# A minibinder against oxidized purine nucleoside triphosphate hydrolase

This site on oxidized purine nucleoside triphosphate hydrolase poses a problem of mixed chemistry. A largely hydrophobic helical surface lies between a charged loop and a strand bearing both nonpolar and polar side chains. A binder has to cover the oily parts without depriving nearby polar groups of partners. All structures and binding effects described here are a model's presumably sensible estimates, and none has been measured.

Target sequence: MFTSKLLTLVLVVQPGRVLLGMKKRGFGAGKWNGFGGKVQTGETIEQAARRELLEESGLTVDTLHKIGNIKFEFIGETELMDVHIFRADNYEGEPAESDEMRPQWFDIDKIPFSQMWADDILWFPLMLQKKRFLGYFKFQGHDVIVEHKLDEVEDL

Starting binder sequence: MSEEKKKKTITIEFDEDSDGVRLDGKSYGKLSSGKEKLTLKFPADASSNEMLMEAALALFRLAKKGKISSLQLVRAVRLVLEALSQ

Modelled complex:
Amino acid sequence: MFTSKLLTLVLVVQPGRVLLGMKKRGFGAGKWNGFGGKVQTGETIEQAARRELLEESGLTVDTLHKIGNIKFEFIGETELMDVHIFRADNYEGEPAESDEMRPQWFDIDKIPFSQMWADDILWFPLMLQKKRFLGYFKFQGHDVIVEHKLDEVEDL
Amino acid sequence: MSEEKKKKTITIEFDEDSDGVRLDGKSYGKLSSGKEKLTLKFPADASSNEMLMEAALALFRLAKKGKISSLQLVRAVRLVLEALSQ
């Protein structure tokens, strides 16, 4: 019987730039990513997204827009990662480095895709165009996609 | 003042009968004959990321139309990323 793990991911976007964090340790260390993590017992998914954004970046947001849901399978693992993806266009606070993440703004033309998870280049263009999507990615290790589905949708 | 770059072109070939893909002599998978080609032209001043994102969108549209497989899409995007990182 397969189980799934609920996770969140938040992209903070402003005209011409996106905020990413360098993951300093743990799963995905060495890659730039949005901010997020596991949904805890007693939280809604959106509450977890807000909490993780604050913990990892120092930022709070009023409005989160749910823009995607991607499921990840890793060959050799029995747990599916069910990632709920949000976009925020407004925020309060200043990005702050923590022990886990080093935030940095990237101009859209300088997004470091070669230092990000391999799926990101496939859906970042949709996210930047404010499109909504559903996806599935199967990884061999952390760097090789061996199967995928990605569909633009009208509603989530 | 620096010189304007010449127009940039990326051509990607897709094997008709398998999940093979080729770009600039580099390939993934078996390539017996390429029937589908995608040629992308970019302004001389296009950044690598602009080219990558435009290529990724074009490849996604081909996959959505059933013109290339999901594995061809992923392989093609990886080849483009590698080419633009040099």

The 86-residue binder meets the site mainly through two helices, called helix 1 and helix 2. Each design is a mutation of the current lead, initially the starting binder, and is compared with it.

## The binder's loops and the start of helix 1

Ser47 to Asp, in the loop before helix 1, is predicted to be damaging. The serine only grazes target Asp109, and the mutant has no reliably modelled binding mode. Repulsion between neighboring carboxylates is a plausible cause.

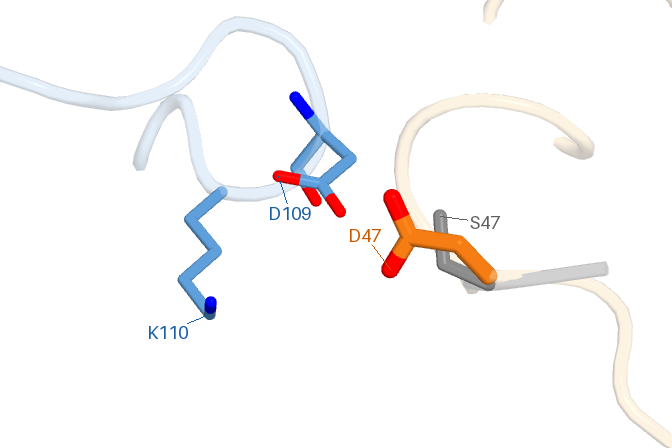
Ser47 to Asp overlaid on the lead's pose near target Asp109 and Lys110, with the old side chain gray, the new one orange and target residues blue. Here and below, any dashes link polar atoms that lie close in one sampled model; the text counts only contacts that most of the models share.

Leu31 to Ile, in another loop, is predicted to be tolerated, with essentially no change in rank. Neither side chain makes a consistent contact with the target. Elsewhere, binder Lys64 gains a salt bridge with target Asp151 and binder Leu81 meets target Phe113, without evident benefit. The starting binder remains the lead.

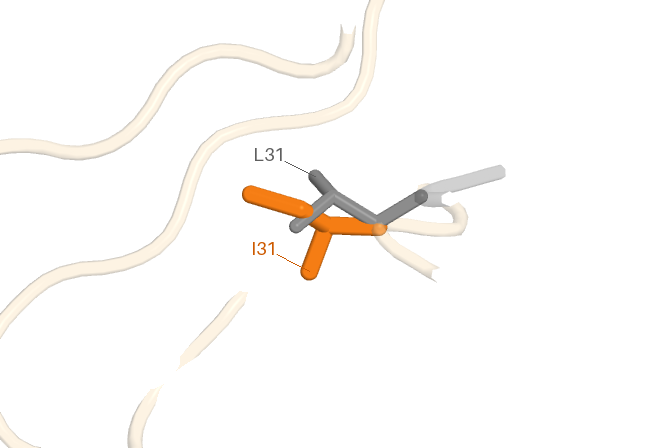
Leu31 to Ile, with no target residue near enough to be drawn.

Asn49 to Ser, in helix 1, ranks worse. The asparagine hydrogen-bonds to the backbone of target Asp109 and Ile111, and lies against both residues as well as Lys110 and Phe113. With serine, the binder's placement becomes uncertain. A short hydroxyl side chain probably cannot reproduce the amide's hold on this target loop.

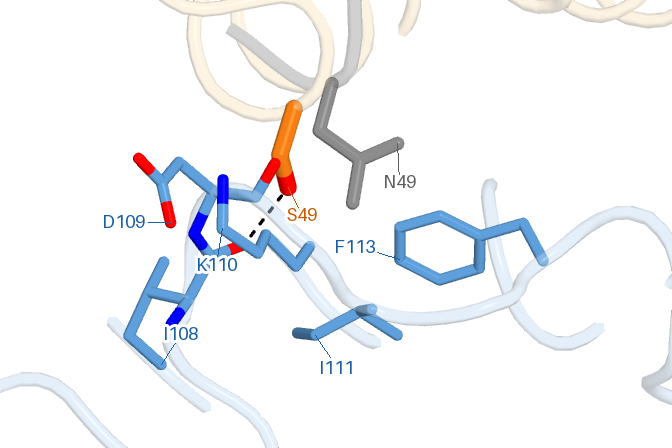
Asn49 to Ser beside target Ile108, Asp109, Lys110, Ile111 and Phe113.

## Helix 2 and the end of helix 1

Val77 to Phe, in helix 2, is predicted to destabilize the complex. Valine nestles against Ile121 and Leu122 on the target's helical surface, whereas the mutant finds no dependable pose. The aromatic ring may be too large for the space.

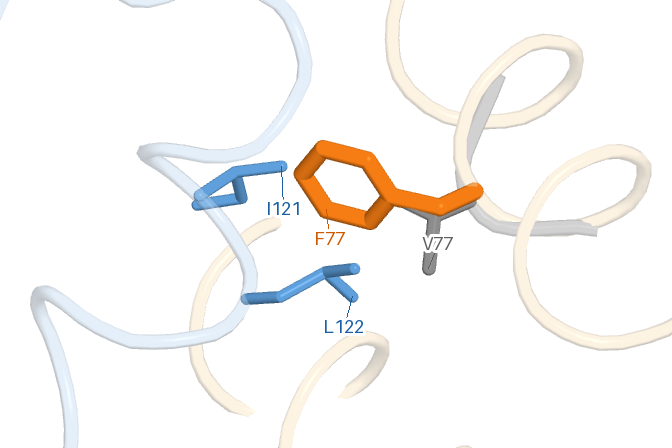
Val77 to Phe overlaid on the lead's pose at target Ile121 and Leu122.

At the next position in helix 2, Arg78 to Ile is predicted to bind worse. Arginine only brushes target Val144, yet the model cannot settle on a complex without it. So slight a contact does not explain the result.

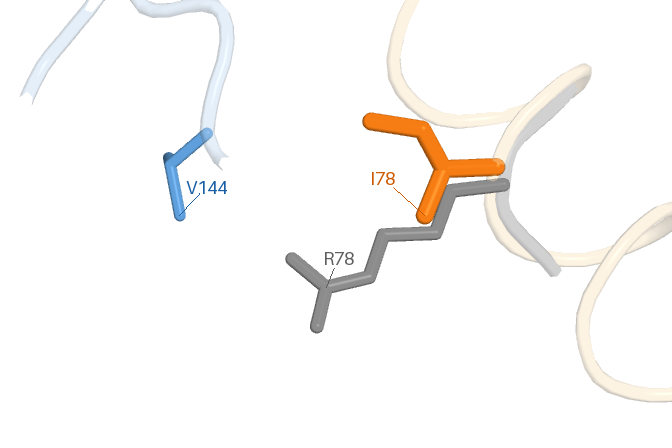
Arg78 to Ile near target Val144.

Lys64 to Gln, in helix 1, also ranks worse. Lysine makes only glancing contact with target Glu152 in the lead, and the glutamine mutant cannot be placed with confidence. The target's Asp151 and Glu152 make this region acidic, so the loss of positive charge may be responsible.

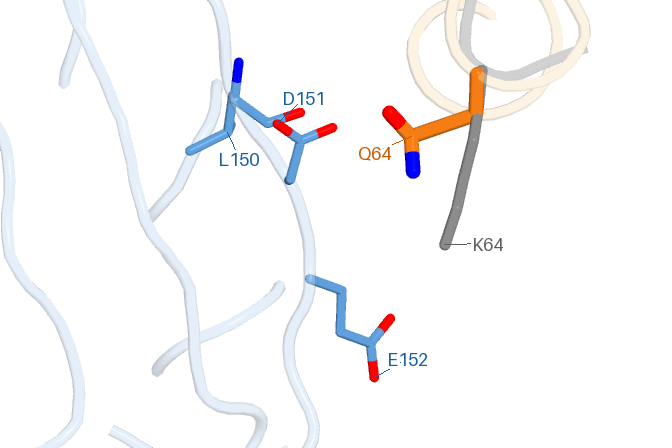
Lys64 to Gln overlaid on the lead's pose beside target Leu150, Asp151 and Glu152.

Back in helix 2, Arg78 to Leu is predicted to be damaging. Arginine's faint contact with target Val144 again gives way to an uncertain complex. Leucine suits helices better than isoleucine does, so the shared outcome suggests that arginine's charge or polarity matters more than the replacement's branching.

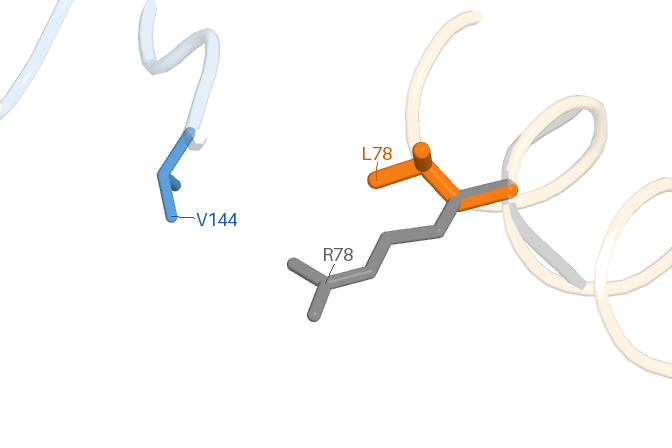
Arg78 to Leu overlaid on the lead's pose near target Val144.

## Side chains on the contact faces of both helices

Asn49 to Met, in helix 1, is predicted to bind worse, and no trustworthy pose emerges. Methionine is long enough to reach the target loop but cannot replace asparagine's hydrogen bonds to the backbone of Asp109 and Ile111. Together with the serine result, this suggests that both reach and polar geometry count.

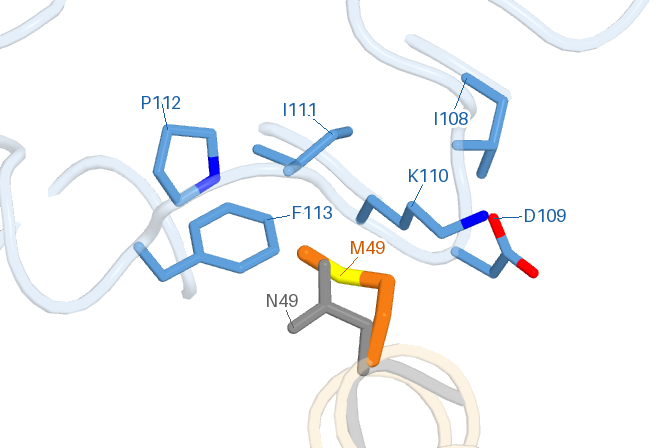
Asn49 to Met overlaid on the lead's pose along target residues Ile108 to Phe113.

One helical turn later, Met53 to Phe is predicted to destabilize the complex. Methionine fits among target Ile108, Phe113 and Pro125, while the mutant's binding mode is unresolved. A flexible chain may follow this uneven hydrophobic surface more readily than a rigid ring.

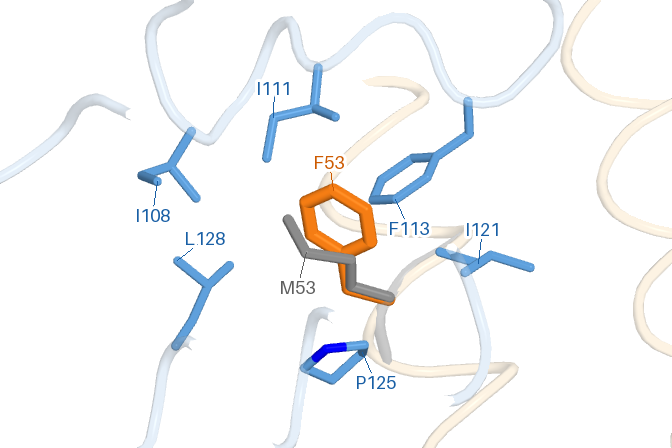
Met53 to Phe overlaid on the lead's pose among target Ile108, Ile111, Phe113, Ile121, Pro125 and Leu128.

Val74 to Ala, in helix 2, ranks worse. Valine rests on Ile145 and His148 of the target strand, and alanine yields no convincing complex. Removing two methyl groups probably leaves this spot underfilled. The starting binder is still the lead.

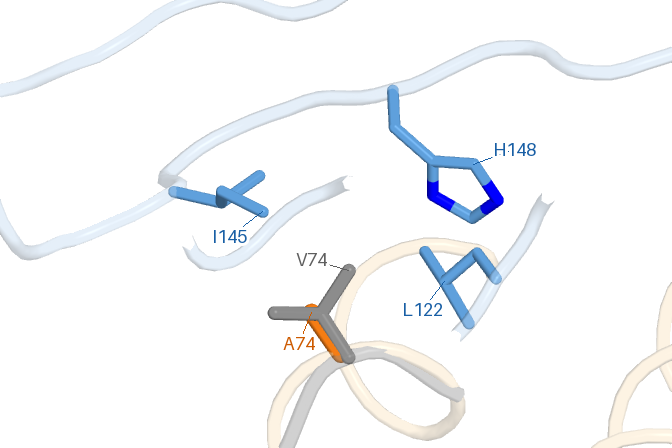
Val74 to Ala overlaid on the lead's pose near target Leu122, Ile145 and His148.

## Along the target's C-terminal strand

Phe60 to Tyr, in helix 1, is predicted to bind far better, and this design becomes the current lead. The ring keeps its contact with target Leu150, while the added hydroxyl hydrogen-bonds to the backbone of Glu152. Tyrosine thus appears to suit a strand that offers both a hydrophobic side chain and an accessible peptide group.

Elsewhere, binder Asn49 adds a hydrogen bond to the backbone of target Ile108, and binder Ser70 loses the one between its own backbone and target His148. The Lys64 salt bridge and Leu81 contact seen with Ile31 reappear, but they brought no gain there and are unlikely to explain this one alone.

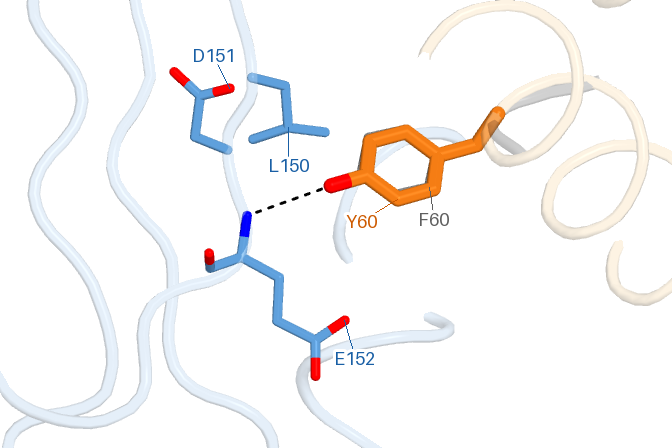
Phe60 to Tyr beside target Leu150, Asp151 and Glu152.

Leu73 to Gln, in helix 2, is predicted to be advantageous and is carried forward with Tyr60 as the current lead. Glutamine preserves leucine's packing against target Leu122 and His148 and adds a hydrogen bond to the histidine. The backbone of binder Ser70 also regains its bond to His148. The benefit plausibly comes from giving the imidazole polar partners while still covering the nonpolar surface beside it.

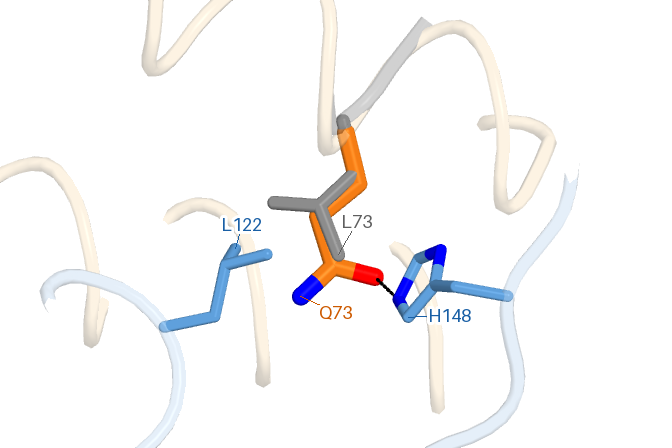
Leu73 to Gln near target Leu122 and His148.

Tyr60 to Asn, in helix 1, ranks about level with the current lead and is not kept. Tyrosine lies against target Leu150 and Glu152 and bonds to the latter's backbone, whereas asparagine scarcely reaches Leu150. Binder Ser70 now bonds to target His148 through its side chain instead of its backbone, and binder Gln73 loses contact with target Leu122.

These contacts do not explain the unchanged rank. With Gln73 present, the ring and its hydrogen bond seem dispensable. Position 60 may simply favor some polarity, although asparagine and phenylalanine are never compared in the same background.

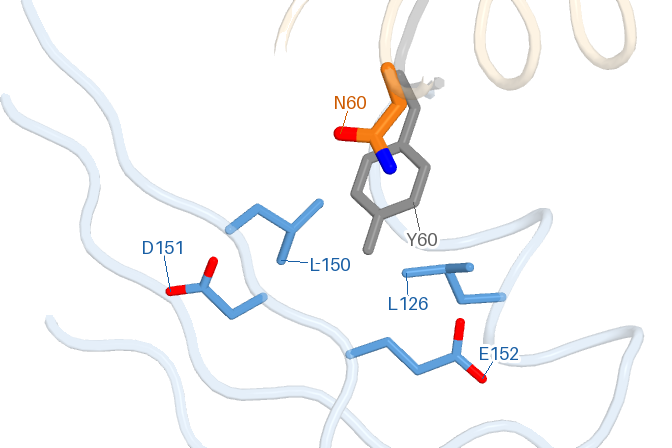
Tyr60 to Asn near target Leu126, Leu150, Asp151 and Glu152.

## The target's helical surface and adjoining loop

Leu57 to Met, in helix 1, is predicted to be tolerated, with no clear gain or loss. Leucine touches target Pro125, and methionine extends that contact to Leu126. Either hydrophobic side chain appears adequate, and the lead keeps leucine.

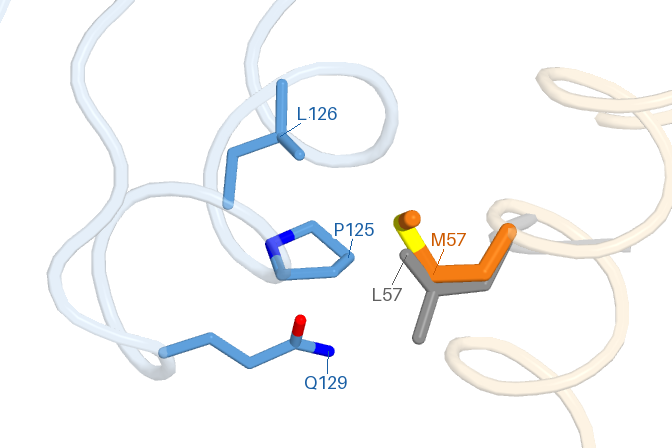
Leu57 to Met beside target Pro125, Leu126 and Gln129.

Val74 to Ile, in helix 2, leaves the rank about the same and is not adopted. Isoleucine retains valine's contacts with target Ile145 and His148 and also reaches Leu122, while binder Ser70 loses its backbone bond to His148. Given the alanine result, valine's bulk seems sufficient, with room for one more carbon.

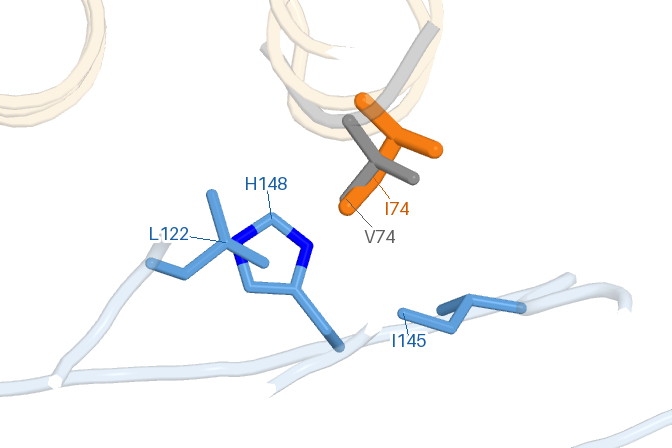
Val74 to Ile among target Leu122, Ile145 and His148.

Asn49 to Tyr, in helix 1, is predicted to bind worse and is set aside. Tyrosine leans on target Ile108 and Asp109 but gives up asparagine's hydrogen bonds to the backbone of Ile108, Asp109 and Ile111, along with its contacts to Lys110 and Phe113. Binder Leu81 also parts from target Ser114. As with serine and methionine, the likely deficit is the missing amide.

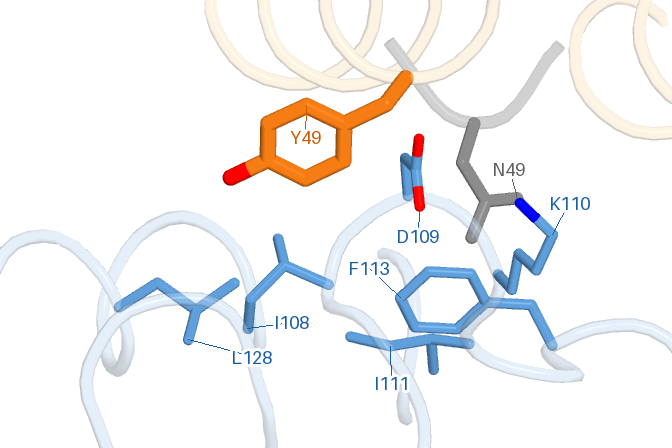
Asn49 to Tyr near target Ile108, Asp109, Lys110, Ile111, Phe113 and Leu128.

## The assembled interface

The best design combines Phe60 to Tyr with Leu73 to Gln. It ranks far better than the starting binder, and its interface is predicted with confidence.

Final binder sequence: MSEEKKKKTITIEFDEDSDGVRLDGKSYGKLSSGKEKLTLKFPADASSNEMLMEAALALYRLAKKGKISSLQQVRAVRLVLEALSQ

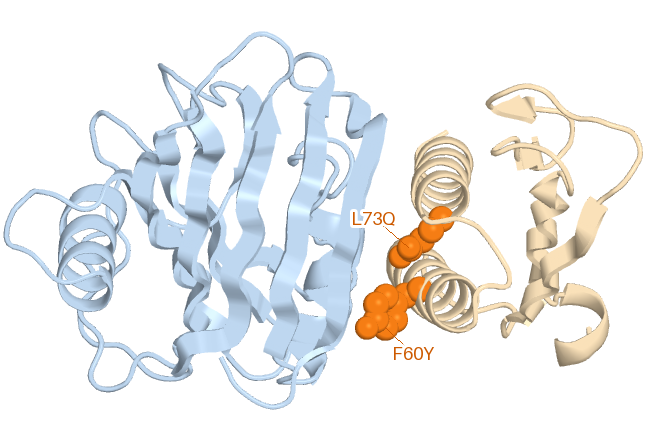
The whole final complex, with the target pale blue, the binder pale orange and the side chains that differ from the start as orange spheres.

## What the predictions favor

The predictions favor a hydrophobic center bordered by well-placed polar groups. Binder Leu52, Met53, Ala56, Leu57, Val77 and Leu81 together cover target Phe113, Ile121, Leu122 and Pro125, while binder Leu71 and Val74 rest on the strand. Position 74 accepts valine or isoleucine, and position 57 leucine or methionine.

At the borders, the predictions favor asparagine at binder position 49 for the target loop's backbone, and glutamine at 73 for target His148. Tyrosine is preferred to phenylalanine at 60, though asparagine does about as well alongside Gln73. Binder Lys64, which pairs with target Asp151, is worth keeping, as is binder Arg78, whose role is less clear.

The predictions disfavor aspartate at binder position 47, phenylalanine at 53 or 77, alanine at 74, neutral glutamine at 64, aliphatic replacements at 78, and every tested substitute for Asn49.